# Editing a minibinder against a putative phosphoglycerate mutase

Let's begin with the surface our binder covers: a patch of loops, stretches of helix and a little strand on a putative phosphoglycerate mutase from Actinomycetota. The binder is a small helical protein of 71 residues.

Here is the target, which may be one domain of the full protein: MARPQGQSGPSLLGEDETELAPLAPASARSLVIEADGGSRGNPGPAAYGALVRDAESGDVLDEEGRVIGTTTNNVAEYSGLIAGLEMARAIDPGAALEVRMDSRLVIEQMAGRWKIKHPSMRPLALQARDLVPARVQWTWVPRERNKAADALVNKALDGTPVTRHG

And here is our starting binder: QETELDIMQEMYDAKDNIPQELSEETRAKLKAKLAEAEKYADNPELRKIMVEKFHEYRKMLAKAKEELAKQ

The two are predicted to dock like this:
Amino acid sequence: MARPQGQSGPSLLGEDETELAPLAPASARSLVIEADGGSRGNPGPAAYGALVRDAESGDVLDEEGRVIGTTTNNVAEYSGLIAGLEMARAIDPGAALEVRMDSRLVIEQMAGRWKIKHPSMRPLALQARDLVPARVQWTWVPRERNKAADALVNKALDGTPVTRHG
Amino acid sequence: QETELDIMQEMYDAKDNIPQELSEETRAKLKAKLAEAEKYADNPELRKIMVEKFHEYRKMLAKAKEELAKQ
């Protein structure tokens, strides 16, 4: 119910009101996305894994692991990010997000610290950007701290995908 | 004059972009060199070593591309 004070930024650019994408009202909730992707062979058979946790309780609120055909590790990583963002938005579009991934490339590019140079990444990064809420933190984590998402990737590649609820 | 961070980004990009027309043996050697360089990326004091290993990667890739072009 509570909303942060003093963070309104209205646009008064006349007829261009459609460029003011409505943001969901801020919620008191915080969510954590854990996401991963990989391919066997790189390129090769690829999958992503993503889950969303409630930040306070640590409970997994939704999760998905899905094959995406033959592609590269970085395409799979971005695909997992997109799936995590979609699930988080479905759960609570106003929540603050922390995104945790073991891909330095994806985290740094989404945080704006690195340029996106490869053409195959640009459409995915733009898609992810459109899903990012007003309050987001980008956190790189080492591989051993991303095991839940990694397990979803491996399950999907091994023939046991997990379908998101929302 | 590339910075260490620029080289680190190029290294992570390169992992996805080893030319598929190279032999499996050549691609494996290139992947191993990138993995070797990556070992030094997370510690700022060791990034000079990462840079050295990535320059070795660049030389290996250039030579592999030259040999492929002769075919």

Every structure and every effect on binding we discuss comes from computation, with no experiment behind it. At the outset, the model cannot place the binder on the target with confidence. Each variant is built on the best design so far, the current lead, and compared with it. Edits carry forward only when a variant takes the lead.

## 1. Serine in place of Asn17

Against the target, serine in place of Asn17 makes for a worse predicted binder. The edit shortens a polar side chain in a binder loop. Neither version docks convincingly, so we have no contacts to explain the drop.

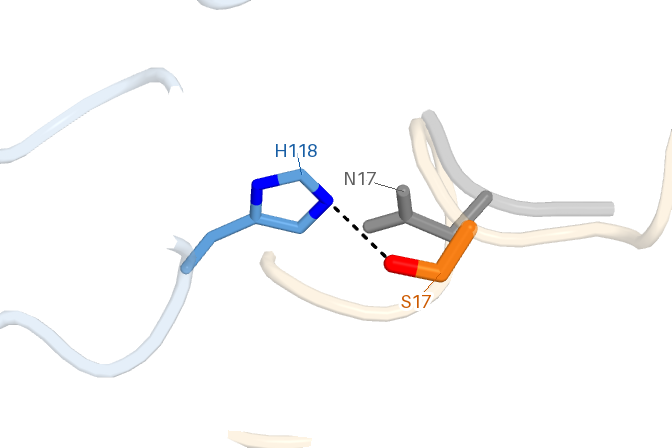
Serine in place of Asn17 near target His118, with the old side chain gray, the new one orange and target residues blue, as in all the close-ups. Throughout, dashed lines are the polar contacts of just the one model drawn; a bond that most other predictions lack is treated as absent in the text.

## 2. Glutamate in place of Asp16

With glutamate in place of Asp16, the modelled grip is looser than before. This edit in the binder's first helix keeps the charge and adds a carbon. The placement remains uncertain, and so does the reason.

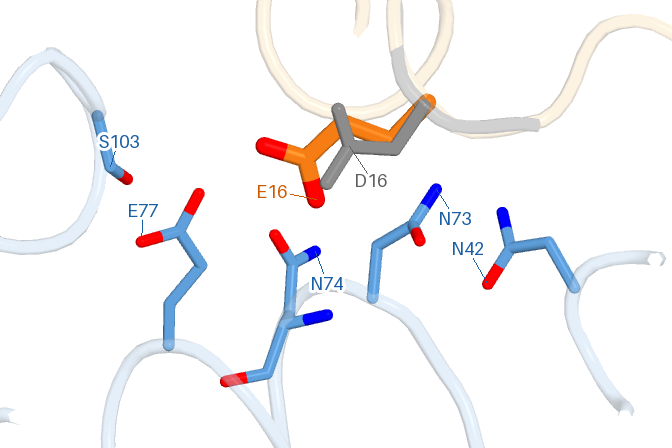
Glutamate in place of Asp16 near target Asn42, Asn73 and Asn74, with the old binder laid onto the new pose.

## 3. Threonine in place of Asp16

For threonine in place of Asp16, we'd expect weaker binding than the current lead's. Here we exchange the charge for a branched side chain with a hydroxyl. Again, there is no reliable complex to interpret.

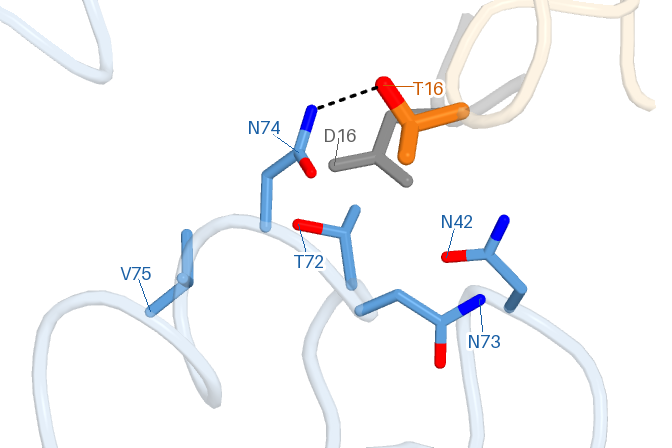
Threonine in place of Asp16, beside target Asn42, Thr72 and Asn74.

## 4. Glutamate in place of Asp13

Glutamate in place of Asp13 brings a large predicted gain in complex formation. The binder now settles into a definite position, with Glu13, on its first helix, lying against target Leu105. The extra carbon plausibly gives it the reach to cover that hydrophobic side chain while keeping its charge exposed. This becomes the current lead.

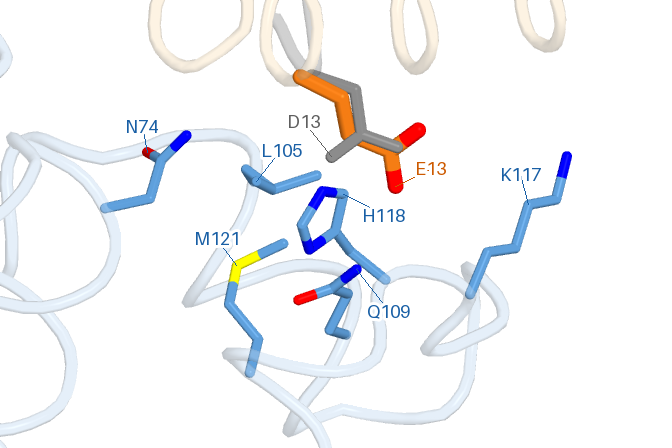
Glutamate in place of Asp13, among target Leu105, Lys117 and His118.

## 5. Glutamate in place of Lys63

The thing to know about glutamate in place of Lys63 is that it leaves the predicted interaction about the same. Neither side chain, out on the binder's third helix, has a lasting contact with the target, which probably explains why reversing the charge matters so little. We keep lysine.

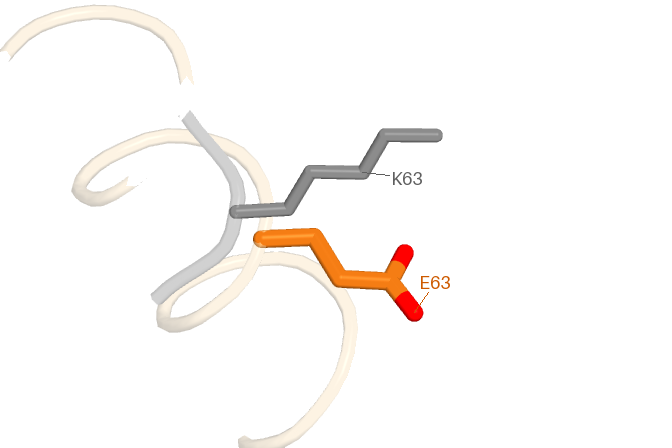
Glutamate in place of Lys63, with no target residue near enough to draw.

## 6. Methionine in place of Leu5, proline in place of Glu24

With methionine in place of Leu5 and proline in place of Glu24, the binder is expected to gain affinity. Position 5, on the first helix, only grazes target Trp114 before and after. Position 24, on the second, has no persistent target contact either way. The contacts don't explain the gain, and we can't credit either edit alone. Both enter the current lead.

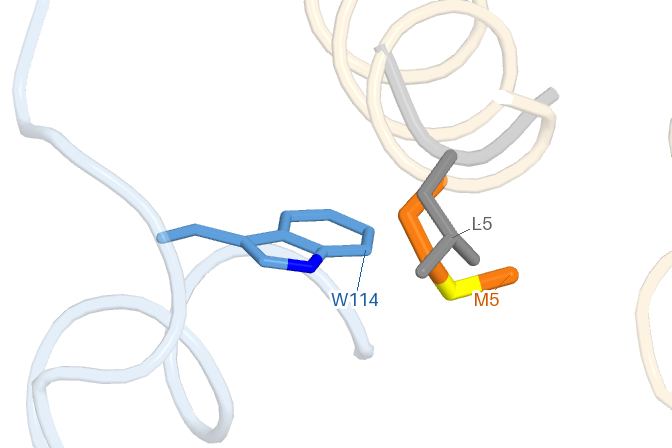
Methionine in place of Leu5, next to target Trp114.

## 7. Serine in place of Glu13, glutamine in place of Lys31

Serine in place of Glu13, together with glutamine in place of Lys31, makes for a far worse predicted binder. Glu13 rests against target Leu105 and His118, while serine hardly reaches Leu105. Lys31, on the second helix, hydrogen-bonds to the backbone of target Gly41, while glutamine merely brushes target Asn42.

Elsewhere, binder Tyr12 picks up Leu105, but Gln9 loses Leu105 and Lys117, and Asp16 loses its bond to the target's Asn74 backbone. Either shortened side chain could be responsible.

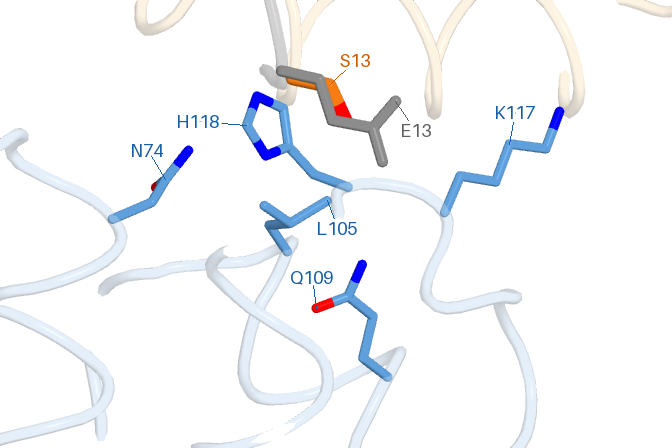
Serine in place of Glu13, near target Leu105 and His118.

## 8. Threonine in place of Gln9, serine in place of Glu13

With threonine in place of Gln9 and serine in place of Glu13, the computed grip is much looser. In the current lead, Gln9 runs from the first helix across target Leu105, Trp114 and Lys117 and hydrogen-bonds to the Lys115 backbone. Shorten both it and Glu13, which shares Leu105, and the model no longer knows where to put the binder. Lost reach is a likely cause, though we can't divide the blame.

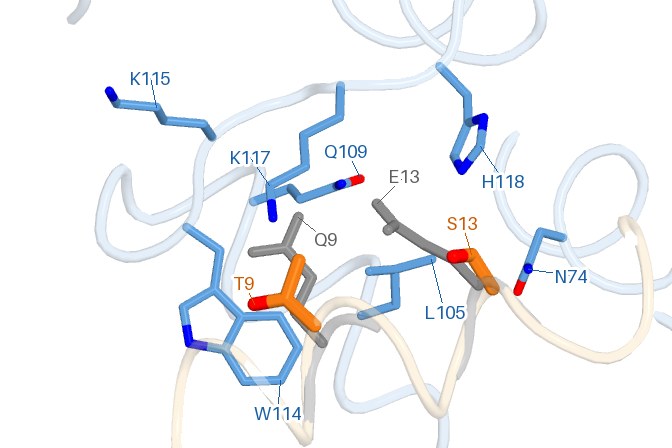
Threonine in place of Gln9 and serine in place of Glu13, laid onto the earlier pose near target Leu105, Trp114 and His118.

## 9. Lysine in place of Arg27

For lysine in place of Arg27, we'd expect binding on par with the current lead's. Arginine, on the second helix, just skims target Asn42 and Pro43, and lysine makes no lasting contact. There seems to be little to lose at this stage. Arginine stays.

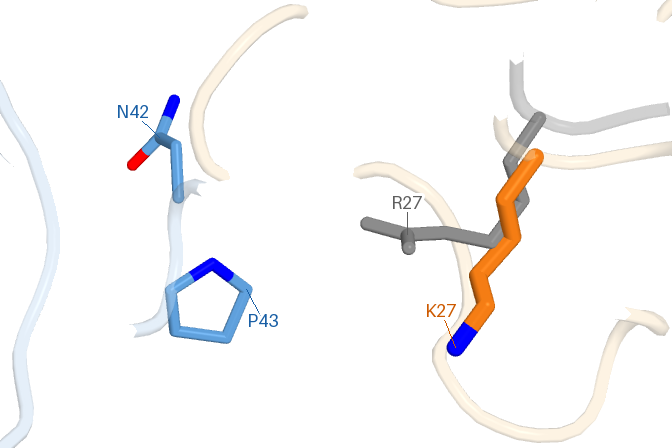
Lysine in place of Arg27, near target Asn42 and Pro43.

## 10. Phenylalanine in place of Tyr12, glutamine in place of Asn17

Phenylalanine in place of Tyr12 plus glutamine in place of Asn17 means a predicted loss in complex formation. Both rings at position 12, on the first helix, lie against target Arg104 and Trp114, and the backbone there keeps its hydrogen bond to target Asn74. Gln17 even forms a hydrogen bond to target His118, which asparagine scarcely meets. So the contacts don't account for the loss, and neither edit is isolated.

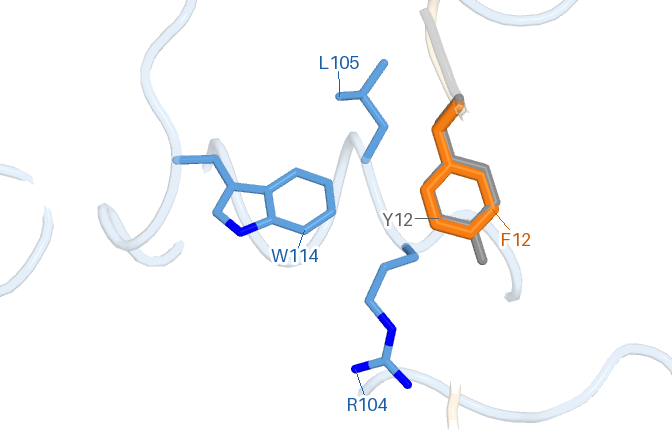
Phenylalanine in place of Tyr12, beside target Arg104, Leu105 and Trp114.

## 11. Serine in place of Asp16

What matters about serine in place of Asp16 is that it greatly weakens the modelled interaction. Aspartate hydrogen-bonds to target Asn42, Thr72 and Asn74, and to the Asn74 backbone. Serine still bonds to Asn42 and Asn74, but gives up the Thr72 and backbone bonds and its snug fit against Asn74.

A carboxylate can accept hydrogen bonds from several directions. Since the longer glutamate also fares worse in the starting design, I infer that this site wants both the charge and aspartate's short length.

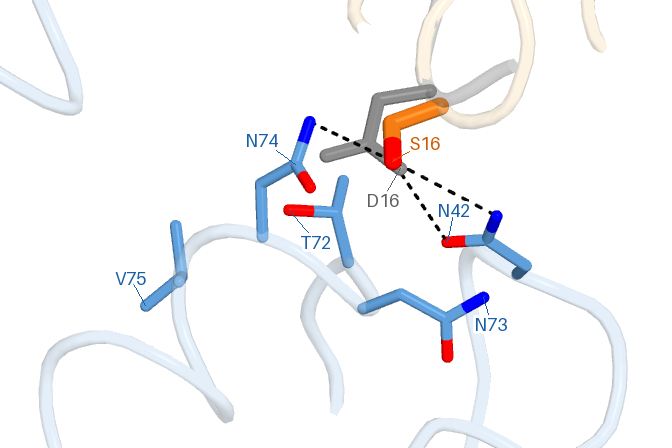
Serine in place of Asp16, among target Asn42, Thr72 and Asn74.

## 12. Glutamine in place of Lys15

After glutamine in place of Lys15, the binder shows a predicted gain in affinity. This first-helix position keeps its backbone hydrogen bond to target Asn42, and the new side chain adds one to target Asn73. Next door, binder Asp16 gains a bond to the Asn73 backbone. An amide can both donate and accept, which may make it a better partner for asparagine. This is now the current lead.

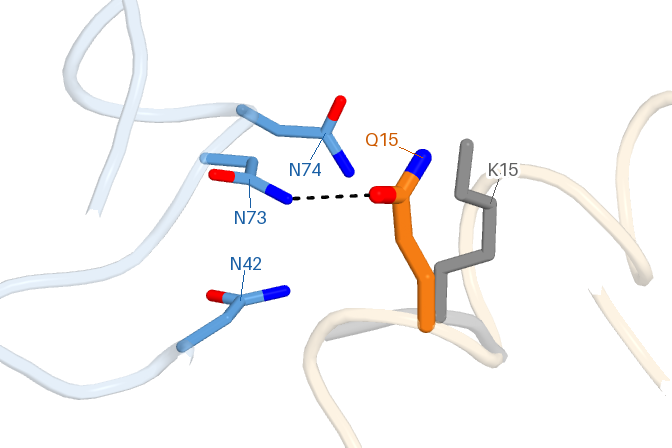
Glutamine in place of Lys15, near target Asn42, Asn73 and Asn74.

## 13. Glutamate in place of Tyr12

Glutamate in place of Tyr12 makes for a worse binder in the model. It keeps the backbone bond to target Asn74 and the contact with Trp114, but trades Arg104 for Leu105. Binder Met8 takes up Arg104, and Gln9 loses Leu105. Despite the opposite charges, no salt bridge to Arg104 appears. Tyrosine's broad ring probably fits this spot better.

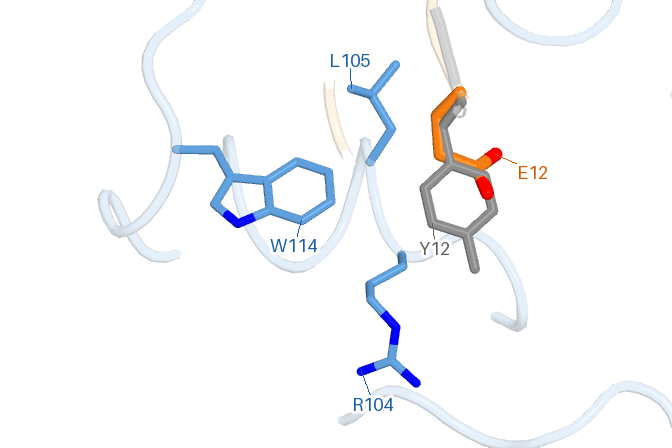
Glutamate in place of Tyr12, beside target Arg104, Leu105 and Trp114.

## 14. Aspartate in place of Met8

With aspartate in place of Met8, the predicted grip is far looser. Both side chains touch target Trp114 from the first helix, but a short, charged group is probably a poor cover for an aromatic ring. Although binder Tyr12 gains Leu105, Gln9 loses Lys117, Glu13 loses His118, and Asp16 loses its hydrogen bond to Thr72.

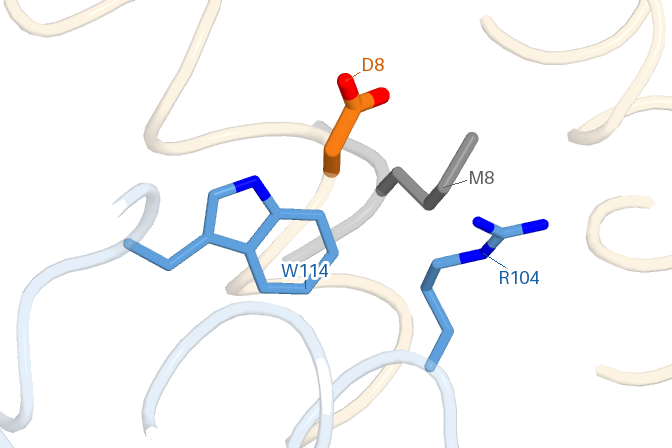
Aspartate in place of Met8, near target Arg104 and Trp114.

## 15. Phenylalanine in place of Gln9

For phenylalanine in place of Gln9, we'd expect much weaker binding than the current lead's. The binder no longer docks reliably. A ring cannot make glutamine's hydrogen bond to the target's Lys115 backbone, and it may be too bulky for the space among Leu105, Trp114 and Lys117.

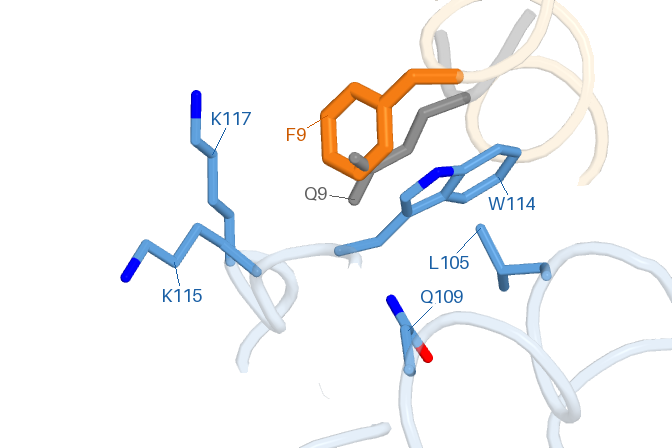
Phenylalanine in place of Gln9, among target Leu105, Trp114, Lys115 and Lys117.

## 16. Tyrosine in place of Glu13

Tyrosine in place of Glu13 brings a computed loss in complex formation. The ring keeps target His118 but leaves Leu105, which binder Tyr12 picks up. Binder Gln9 and Glu10 gain hydrogen bonds to target Gln109 and His118, respectively. But Gln9 loses Leu105 and Lys117, and Gln15 loses its bond to Asn73. Length alone seems insufficient here: glutamate's slim shape may matter too.

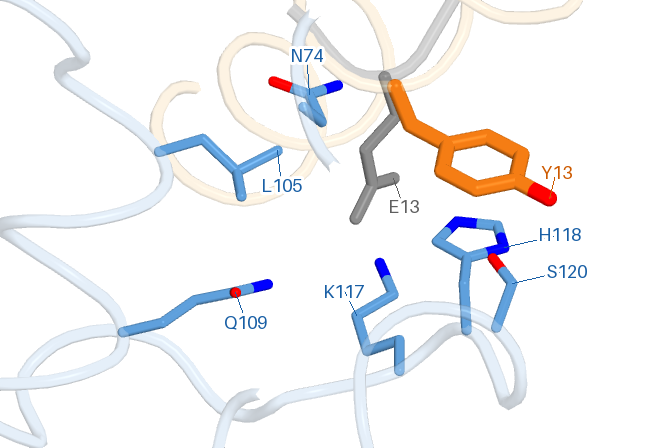
Tyrosine in place of Glu13, near target Leu105, Gln109 and His118.

## 17. Arginine in place of Asp16, tyrosine in place of Arg27

The thing to know about arginine in place of Asp16 with tyrosine in place of Arg27 is that the pair sharply weakens the predicted interaction. The binder's placement becomes uncertain. We give up Asp16's network with target Asn42, Thr72, Asn73 and Asn74, and the hydrogen bond that Arg27 now makes to the Asn42 backbone. Earlier variants make the long, positive residue at 16 a suspect, but this one can't separate the edits.

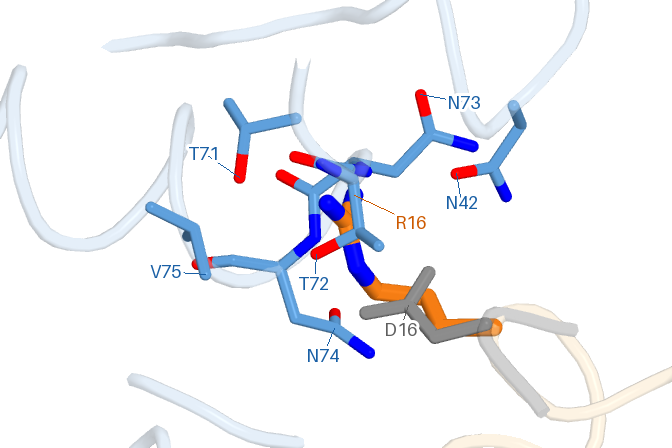
Arginine in place of Asp16, laid onto the earlier pose near target Asn42, Thr72 and Asn74.

## 18. Aspartate in place of Gln9

After aspartate in place of Gln9, we expect a large loss in affinity. The model again finds no trustworthy position for the binder. Aspartate is shorter and lacks an amide to donate a hydrogen bond, so it probably can't replace glutamine at the target's Lys115 backbone. That missing amide also fits the threonine and phenylalanine variants.

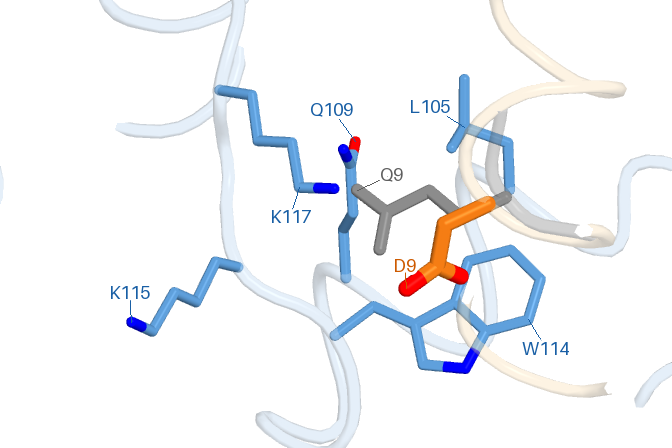
Aspartate in place of Gln9, laid onto the earlier pose near target Trp114, Lys115 and Lys117.

## 19. Phenylalanine in place of Asp42

Phenylalanine in place of Asp42 makes for a far worse predicted binder. From a binder loop, aspartate forms a salt bridge with target Arg104 and rests against Trp140. Phenylalanine keeps only the Trp140 contact, which suggests the charge pairing is what counts. Farther off, binder Gln9 loses Lys117, Gln15 its bond to Asn73, and Lys31 its bond to the target's Asn42 backbone.

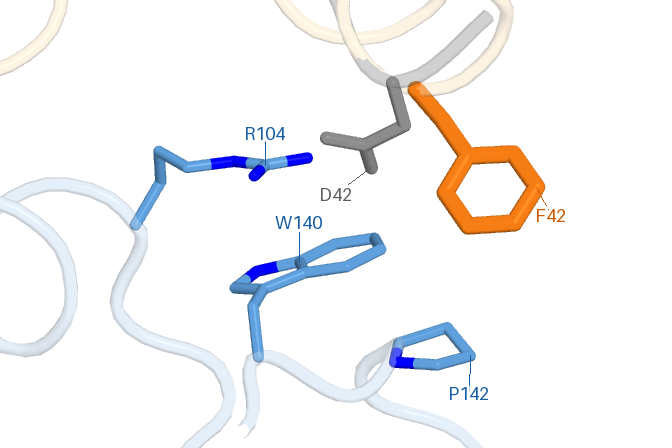
Phenylalanine in place of Asp42, near target Arg104 and Trp140.

## What this target wants from a binder

Our best design is variant 12, which carries Met5, Glu13, Gln15 and Pro24. It has a confidently modelled interface and is predicted to bind far better than the start.

Its sequence is: QETEMDIMQEMYEAQDNIPQELSPETRAKLKAKLAEAEKYADNPELRKIMVEKFHEYRKMLAKAKEELAKQ

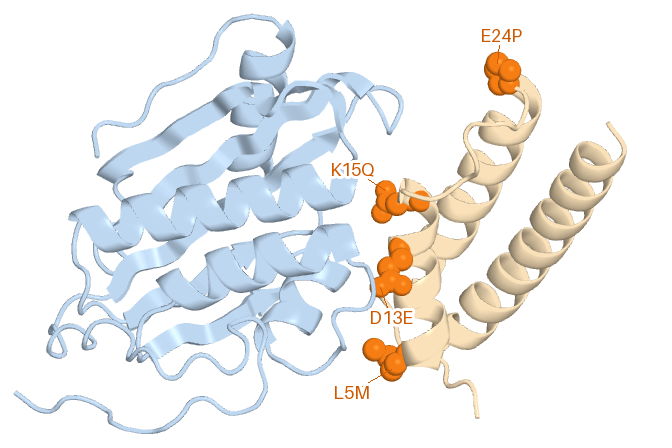
The final complex, with the target pale blue, the binder pale orange and the side chains that differ from the start as orange spheres.

The predictions favor a first helix that serves two neighboring patches. Around target Leu105 and Trp114, they favor hydrophobic methionine at binder position 8, a long amide at 9 to reach the Lys115 backbone, tyrosine at 12, and glutamate at 13 to span Leu105 and His118. Around target Asn42 and Thr72 through Asn74, they favor hydrogen bonding, from glutamine at 15 and a short carboxylate at 16.

Beyond that helix, they favor an acid at binder position 42 to pair with target Arg104, which also has the binder's like-charged Arg47 close by. Binder Gln20 rests on Pro43, and Arg27 and Lys31 bond to the backbone of that same target loop, though their individual worth is not established.

The predictions argue against shortening positions 9 and 13 or putting rings there, placing acids at 8 or 12, and replacing Asp16 or Asp42. They also counsel against judging an edit by one new hydrogen bond, since the model can add it and still prefer the old design.